Biochemist: The starting design is an antibody Fv against an RNA-binding protein from a Flavobacteriaceae bacterium.

The target reads: MRADLILWNLRYFKSRTLASQACKNGRIKVLGKSIKPSKEIFIGDKIFINKDQILKDITILKLPKNRIGAKIIDLYRKEEGVINKSNNINIKNISIKRTKGSGRPTKKERREIDKYSVK

The Fv reads: VH: EVQLQESGPSLVKPSQTLSLTCSVTGDSITVVFRNWIRKFPGNKLEYMGYIFYLDYTYYNPSLESRISITRDTSKNQYYLQLNSVTTEDTATYFCARNLNTDDPFYWGQGTTLTVSS VL: QAVVTQESALTTSPGETVTLTCRSSTGAVTIDNYANWVQEKPDHLFTGLIGGTSIRSPGVPARFSGSLIGDKAALTITGAQTEDEAIYFCALRYKPNWVFGGGTKLTVL

This is the structural model for those sequences.
């Protein structure tokens, strides 16, 4: 099942278009690698989600063929960890801390982000 | 500590059904792949299949017509059934688990089964 | 049908770095193959080392590391020890199946 469809069906995004954009923006990863919206995901796979300064790892338990109601969503995925970026003291992202409102990172800051966010 | 222990007969005749049990002790985790893997003489390993959370199953196409994997969560056990065995099914049979697709396999102790007339 | 290929045997010495490889007949090994490494010692003692290409199992010594090198999965032992003498299997995922390689016998002299 496509990653963008799963993310929408599991209510992580308000639309499939937003889920697809999140994939294209590198906010959705498998094994530390950014994935395409069309990436095939199967049961047991872990997905990393970065949304609204909250980091989540989820394990897919059942493939959601439609948009799942909030009361039964735990049948379809398990959230393994939730990290609020404002509480993450291990991030040495000088560009993130200094570039709020600046637009784009410098070449040095981009190297730091790429090293941390890898690959 | 978590332990996986295979049990069942050590000898089965050709055309019979092989039945093995994997007993799990040391935890009660339910969100897990419960796998069967066998090692033939000559160091060849074959992935046989799994049963996952909510009883989703997968069987290796090479075994699809003969294999069944089931579980009993109240006993913390899962089972392998292989129908119509031949001497080519002689192997050491392992149960193994992984919590998700990226988790390393955690192996049982293995049980050797011989198919002979 | 996918075939997974490993070196049949490698020899190393204590303190040396050795790399075992795992090749797929279907093309380059990627993160989608979730490369899995297992060590076999005598009496069918199977120990899972690595999953998802590079994720070390708890309790596995840090000298074991997994990666992708070129078009192959790789297991690297940095500073091999005599107790590392074993047979090493890789498994590659061809969703939802797993296919094992023939194993590499590592001798540490």
């Amino acid at each position: 099942m496509r990653a963008d469809l799963i993310l929408w069906n599991l209510r992580y995004f308000k639309s499939r278009t937003l889920a697809s954009q999140a994939c294209k923006n590198g906010r959705i990863k498998v094994l530390g690698k950014s994935i395409k919206p069309s990436k095939e995901i199967f049961i047991g796979d872990k997905i990393f989600i970065n949304k609204d300064q909250i980091l989540k790892d989820i394990t897919i338990l059942k493939l959601p063929k439609n948009r799942i109601g909030a009361k039964i969503i735990d049948l379809y995925r398990k959230e393994e960890g939730v990290i609020n970026k404002s509480n993450n003291i291990n991030i040495k992202n000088i560009s993130i801390k200094r570039t709020k409102g600046s637009g784009r990172p410098t070449k040095k800051e981009r190297r730091e982000i790429d090293k941390y966010s890898v690959k | 500590e978590v332990q996986l222990q295979e049990s069942g007969p050590s000898l089965v005749k050709p055309s019979q059904t092989l039945s093995l049990t994997c007993s799990v002790t040391g935890d009660s985790i339910t969100v897990v792949f419960r796998n069967w893997i066998r090692k033939f003489p000559g160091n060849k390993l074959e992935y046989m299949g799994y049963i996952f959370y909510l009883d989703y199953t997968y069987y290796n196409p090479s075994l699809e017509s003969r294999i069944s994997i089931t579980r009993d969560t109240s006993k913390n056990q899962y089972y392998l059934q292989l129908n119509s065995v031949t001497t080519e099914d002689t192997a050491t049979y392992f149960c193994a688990r992984n919590l998700n697709t990226d988790d390393p396999f955690y192996w049982g102790q293995g049980t050797t089964l011989t198919v002979s007339s | 049908q996918a075939v997974v290929t490993q070196e049949s045997a490698l020899t190393t010495s204590p303190g040396e770095t050795v790399t075992l490889t795992c090749r797929s007949s279907t093309g380059a090994v990627t993160i989608d193959n979730y490369a899995n490494w297992v060590q076999e010692k005598p009496d069918h003692l199977f120990t899972g080392l690595i999953g998802g290409t590079s994720i070390r199992s708890p309790g596995v010594p840090a000298r074991f590391s997994g990666s992708l090198i070129g078009d192959k999965a790789a297991l690297t032992i940095t500073g091999a020890q005599t107790e590392d003498e074993a047979i090493y299997f890789c498994a590659l995922r061809y969703k939802p199946n797993w296919v094992f390689g023939g194993g590499t016998k590592l001798t540490v002299l």

How does it sit?

Structural biologist: Every structure and binding outcome here is predicted by a model, not measured. Numbering runs sequentially along each chain. Heavy-chain CDR-H2 covers target I43, G44, L61 and K62, while CDR-H3 hydrogen-bonds to target G44 and D45. The light chain packs against target L31 and F42 and forms salt bridges with K39 and D45.

Biochemist: Heavy-chain F33 rests on target G44, and light-chain I31 on target L31 and K33. Does heavy-chain F33R + light-chain I31L leave affinity intact?

Structural biologist: No, predicted affinity drops sharply, and no reliable pose emerges. Arginine may be a poor cover for glycine's flat backbone, but either mutation could be responsible.

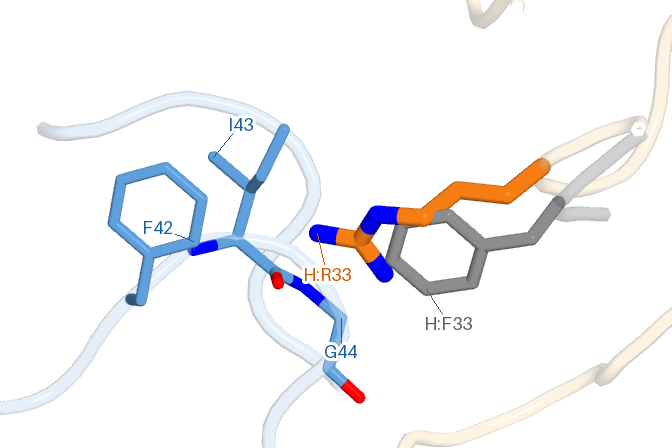
Heavy-chain F33R on the parent pose near target F42, I43 and G44, with the old side chain gray, the new orange and the target blue. Here and below, any dashes link polar atoms that lie close in one sampled model; the text follows the consensus of the predictions, so the two can differ.

Biochemist: Light-chain D32, in CDR-L1, forms a salt bridge with target K39. Does D32P hold on more tightly?

Structural biologist: Seemingly not; its modelled grip loosens greatly, leaving the pose uncertain. Proline cannot pair with lysine and may also distort the loop.

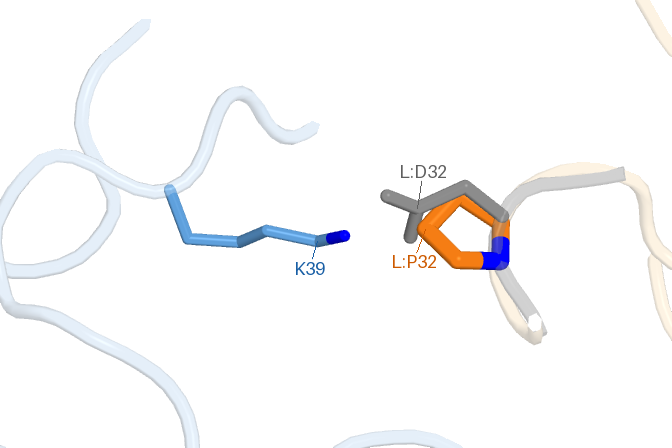
Light-chain D32P on the parent pose, with target K39.

Biochemist: Heavy-chain F33 covers target G44, and heavy-chain L54 leans on target K62. Is F33D + L54T a gain-of-binding mutant?

Structural biologist: No, it is predicted to lose much binding, with no dependable pose. Both mutations trade hydrophobic surface for smaller polar groups, so lost packing is plausible at either site.

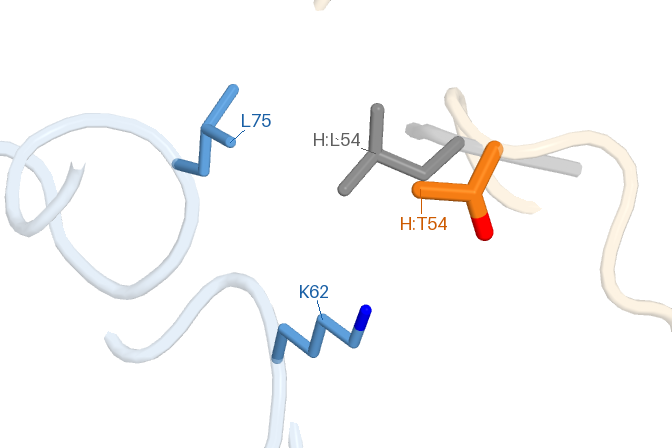
Heavy-chain L54T on the parent pose, with target K62 and L75.

Biochemist: Heavy-chain Y53 packs against target L61, and light-chain D32 pairs with target K39. Would heavy-chain Y53A + light-chain D32E compromise the hold?

Structural biologist: Yes, severely in the prediction, which finds no convincing placement. Alanine removes the ring, while glutamate keeps the charge but reaches further. Their effects cannot be separated.

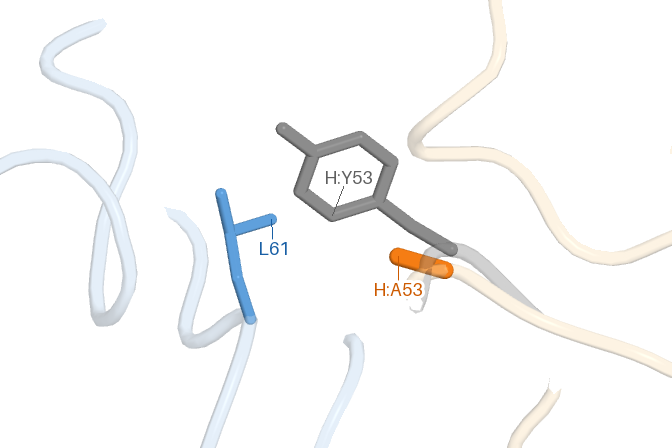
Heavy-chain Y53A on the parent pose, with target L61.

Biochemist: Heavy-chain D102, in CDR-H3, lies against target L31. What is the expected outcome of D102S?

Structural biologist: Likely much improved, and it becomes the parent sequence. Serine only grazes target L31 and K46, and heavy-chain V31 gains contact with target K78. Target D45 loses its salt bridge to light-chain K95 and its backbone hydrogen bond to heavy-chain T101. Those contacts hardly explain the gain; perhaps burying a carboxylate beside leucine was costly.

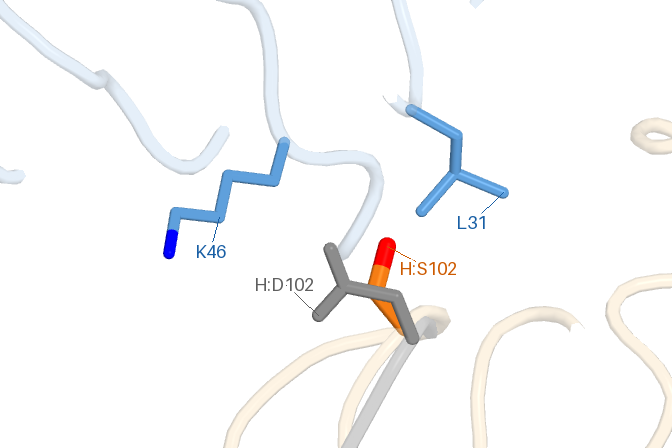
Heavy-chain D102S with target L31 and K46, the old binder laid onto the new pose.

Biochemist: Heavy-chain F33 meets target G44, and heavy-chain F52 spans target I43, G44 and L61. Would ordering F33K + F52L give me a better binder?

Structural biologist: No, a far worse one by prediction, without a trustworthy pose. Two rings leave the same patch together, and flexible lysine and smaller leucine probably cover it poorly.

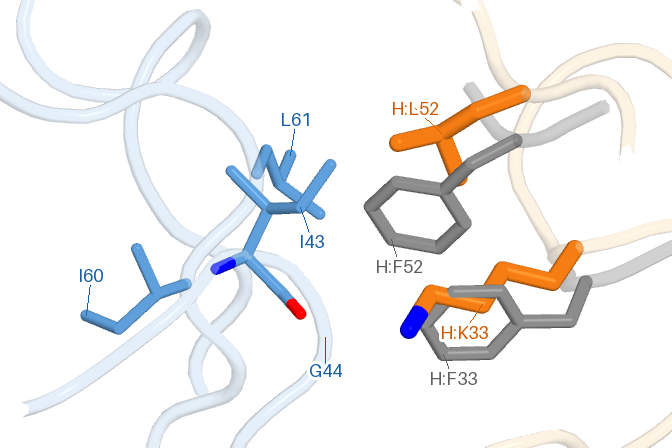
Heavy-chain F52L and F33K on the parent pose, with target I43, G44, I60 and L61.

Biochemist: Heavy-chain N100 packs against target K46. Does N100L preserve affinity?

Structural biologist: No, computed affinity falls steeply and the pose is unresolved. Leucine is similar in size, so asparagine's polarity or its influence on loop shape may matter.

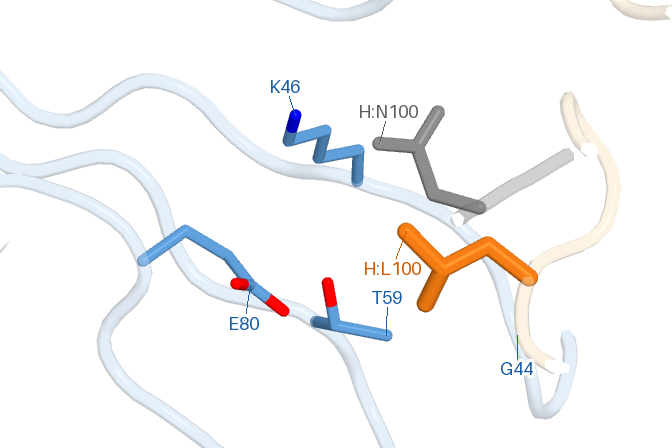
Heavy-chain N100L with target G44, K46, T59 and E80.

Biochemist: Heavy-chain N98, in CDR-H3, has no steady target contact. Does N98Q grip more tightly?

Structural biologist: Seemingly not; its predicted grip stays similar, and the parent sequence stands. Glutamine makes no steady contact either. The pose shifts, with heavy-chain T101 gaining packing on target G44 and heavy-chain V31 leaving target K78. There appears to be room for a longer amide.

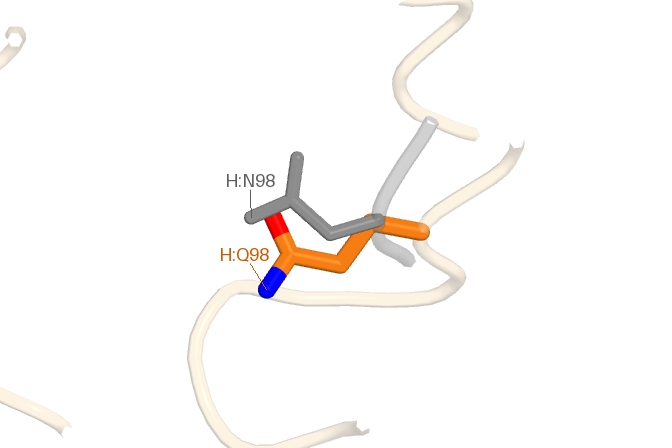
Heavy-chain N98Q, with no target residue close enough to draw.

Biochemist: Heavy-chain F52 covers target I43, G44 and L61, and light-chain Y34 touches target L31. Should heavy-chain F52S + light-chain Y34H count as gaining binding?

Structural biologist: No, the model predicts a large loss and cannot place it confidently. Both replacements are smaller and more polar, which probably suits these hydrophobic contacts badly.

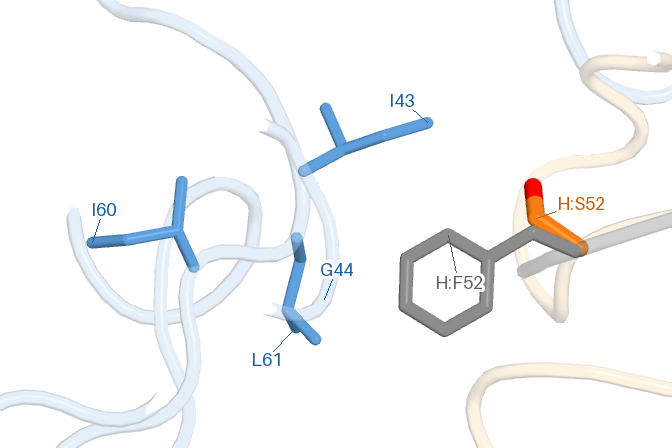
Heavy-chain F52S on the parent pose, with target I43, G44, I60 and L61.

Biochemist: Heavy-chain T101 hydrogen-bonds to the target G44 backbone, through both backbone and side chain, and to target D45. Would T101Y weaken the hold?

Structural biologist: Yes, a large loss is expected, with no credible pose. Tyrosine keeps a hydroxyl, but on a bulky ring that probably cannot fit so close to the target strand.

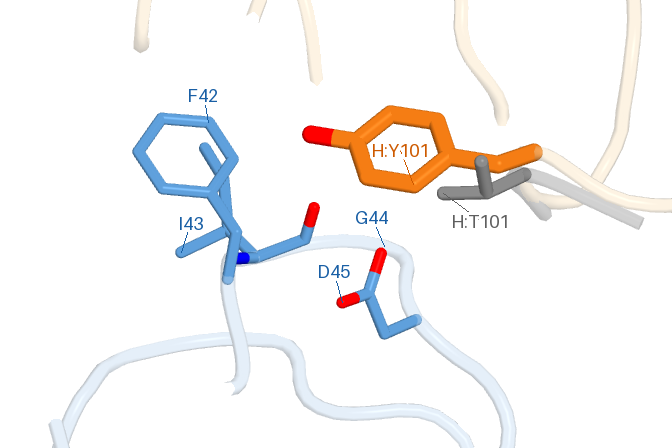
Heavy-chain T101Y on the parent pose, with target F42, I43, G44 and D45.

Biochemist: Heavy-chain Y53 sits on target L61, and heavy-chain L99 brushes target T59. How should Y53F + L99K compare with the parent sequence?

Structural biologist: Likely improved, so both mutations join D102S in the parent sequence. Phenylalanine still packs on target L61, and lysine still just brushes T59. Shedding a hydroxyl near leucine could help, as could a more polar residue at 99, but the contacts don't distinguish these.

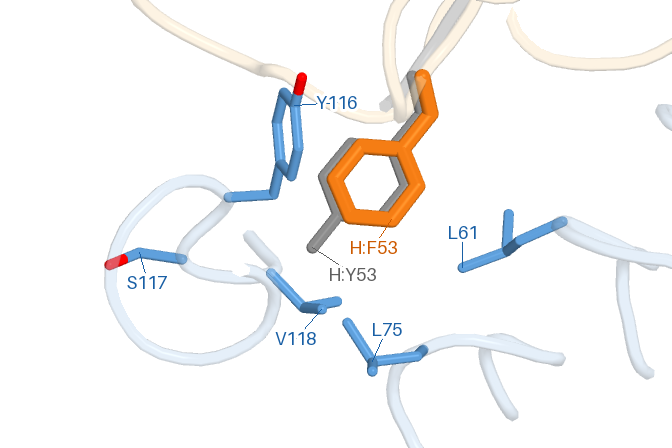
Heavy-chain Y53F with target L61, L75, Y116, S117 and V118.

Biochemist: Heavy-chain Y50 now only skims target F42 and I43, while heavy-chain F53 packs on target L61. Would Y50W + F53L be a better binder to order?

Structural biologist: No, it is predicted to be worse. The pose shifts, tryptophan packs against target F42 and I43, and leucine touches target L61 and E112. The added contacts may not make up for losing the ring at 53.

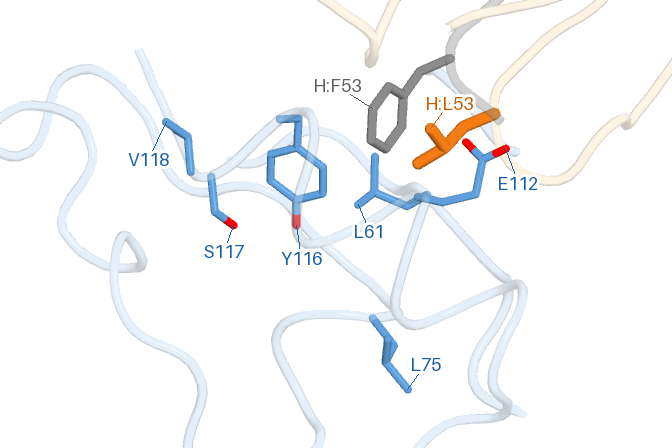
Heavy-chain F53L with target L61, L75, E112, Y116, S117 and V118.

Biochemist: Heavy-chain S28, in CDR-H1, makes no lasting contact, and heavy-chain N100 touches target K46. Does affinity survive S28W + N100Y?

Structural biologist: No, predicted affinity plunges. Tryptophan finds no steady partner, while tyrosine packs on target K46, T59 and E80 and hydrogen-bonds to E80. The pose shifts: heavy-chain F33 and Y50 gain target I43, but heavy-chain V31, F52 and L54 lose target K78, G44 and K62, respectively. Heavy-chain K99 also nears the like-charged target K78. Tyrosine may be displacing the Fv, though it isn't tested alone.

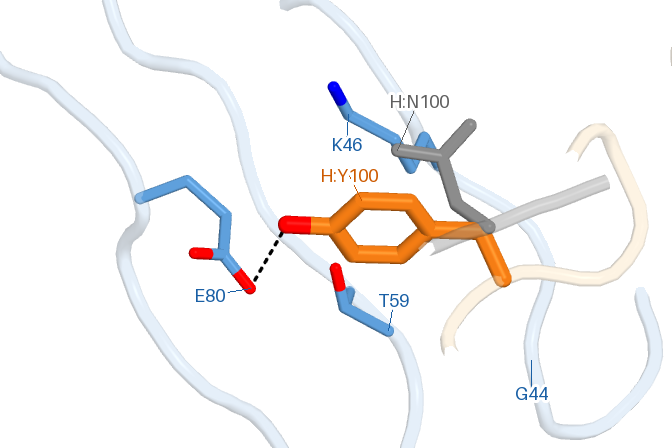
Heavy-chain N100Y with target G44, K46, T59 and E80.

Biochemist: Heavy-chain F52 lies across target I43, G44 and L61, and light-chain G52 is just within reach of target L31. Does heavy-chain F52I + light-chain G52K hold more tightly?

Structural biologist: Seemingly not; the computed grip is far looser, with no settled pose. Isoleucine lacks the flat ring, and lysine may crowd a spot that held no side chain. Either could suffice.

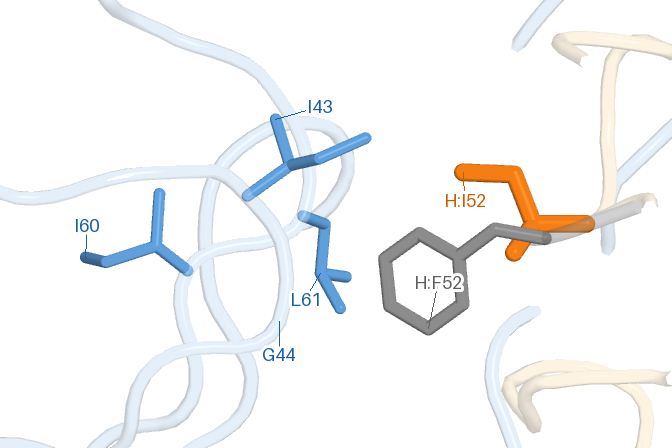
Heavy-chain F52I on the parent pose, with target I43, G44, I60 and L61.

Biochemist: Heavy-chain L54 now contacts target K62 and Y116, and heavy-chain S102 grazes target L31 and K46. Does L54I + S102N gain binding?

Structural biologist: No, predicted binding is neutral, so neither mutation is kept. Isoleucine loses steady contact, while asparagine packs on target L31 and K46. The effects may cancel, or both positions may tolerate conservative changes.

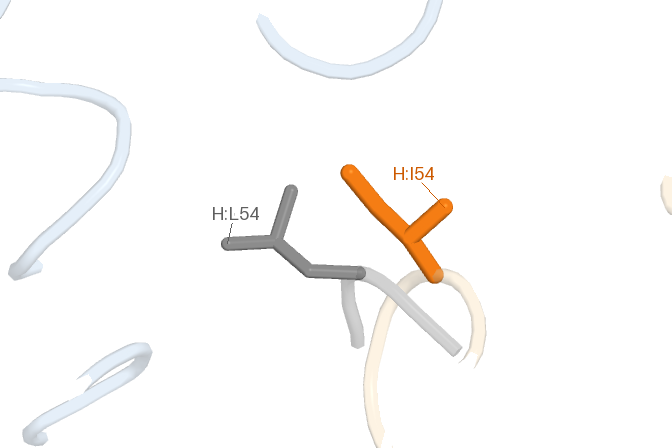
Heavy-chain L54I, the old binder laid onto the new pose, with no target residue close enough to draw.

Biochemist: Would heavy-chain F52D, replacing the ring over target I43, G44 and L61, compromise the hold?

Structural biologist: Yes, the modelled hold weakens greatly. Aspartate scarcely reaches target I43, and the pose shifts. Heavy-chain V31 loses target L61 and K78, and heavy-chain Y56 loses target I43, although heavy-chain V32 gains target G44 and heavy-chain T101 regains the target D45 backbone. This single mutation suggests the patch needs broad hydrophobic cover, consistent with the other mutants at 52.

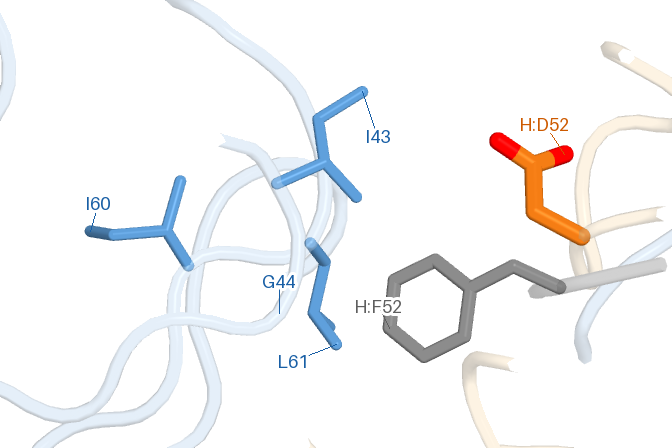
Heavy-chain F52D with target I43, G44, I60 and L61.

Biochemist: Heavy-chain F53 rests on target L61. What is expected of F53L alone?

Structural biologist: Likely much impaired. Leucine still touches target L61, but the pose shifts, so the ring's shape may help seat the loop. The milder loss with Y50W + F53L hints that tryptophan partly compensates.

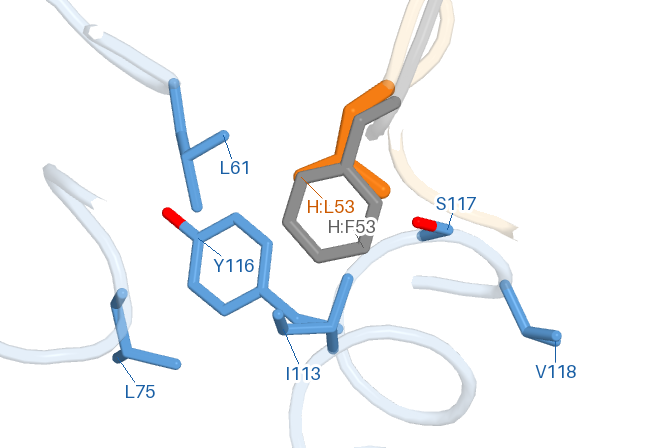
Heavy-chain F53L with target L61, L75, I113, Y116, S117 and V118.

Biochemist: Which design comes out best?

Structural biologist: Heavy-chain Y53F + L99K + D102S, with the light chain unchanged. It has a confidently modelled interface and is predicted to bind far better than the start.

It reads: VH: EVQLQESGPSLVKPSQTLSLTCSVTGDSITVVFRNWIRKFPGNKLEYMGYIFFLDYTYYNPSLESRISITRDTSKNQYYLQLNSVTTEDTATYFCARNKNTSDPFYWGQGTTLTVSS VL: QAVVTQESALTTSPGETVTLTCRSSTGAVTIDNYANWVQEKPDHLFTGLIGGTSIRSPGVPARFSGSLIGDKAALTITGAQTEDEAIYFCALRYKPNWVFGGGTKLTVL

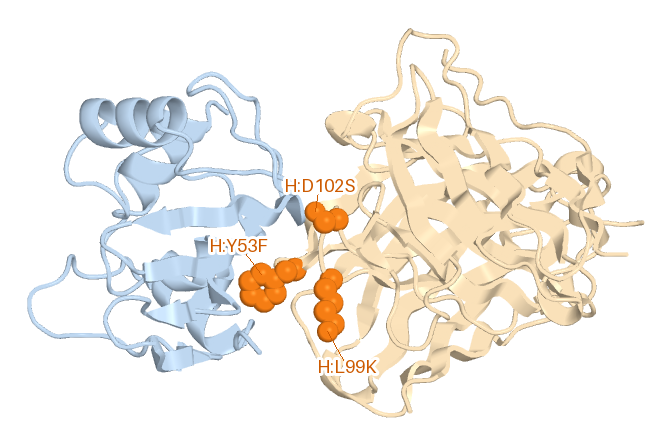
The final complex, target pale blue and binder pale orange, with side chains that differ from the start as orange spheres.

Biochemist: What does this target want from a binder?

Structural biologist: The predictions favor aromatic rings at heavy-chain 52 and 53 over target I43, G44 and L61, and probably at heavy-chain 33, which is only changed alongside other mutations. In CDR-H3 they favor asparagine at 100 beside target K46, threonine at 101 bonding to target G44 and D45, and a small, uncharged polar residue at 102 near target L31.

On the light chain, they favor keeping D32 paired with target K39. The best model also has light-chain R93 and K95 pairing with target D45 and E40, though neither is tested.

The mutations to avoid are those that strip the rings, put charge on the hydrophobic patch, or add bulk at heavy-chain 100 and 101. Extra contacts that come with a shifted pose need not improve predicted binding.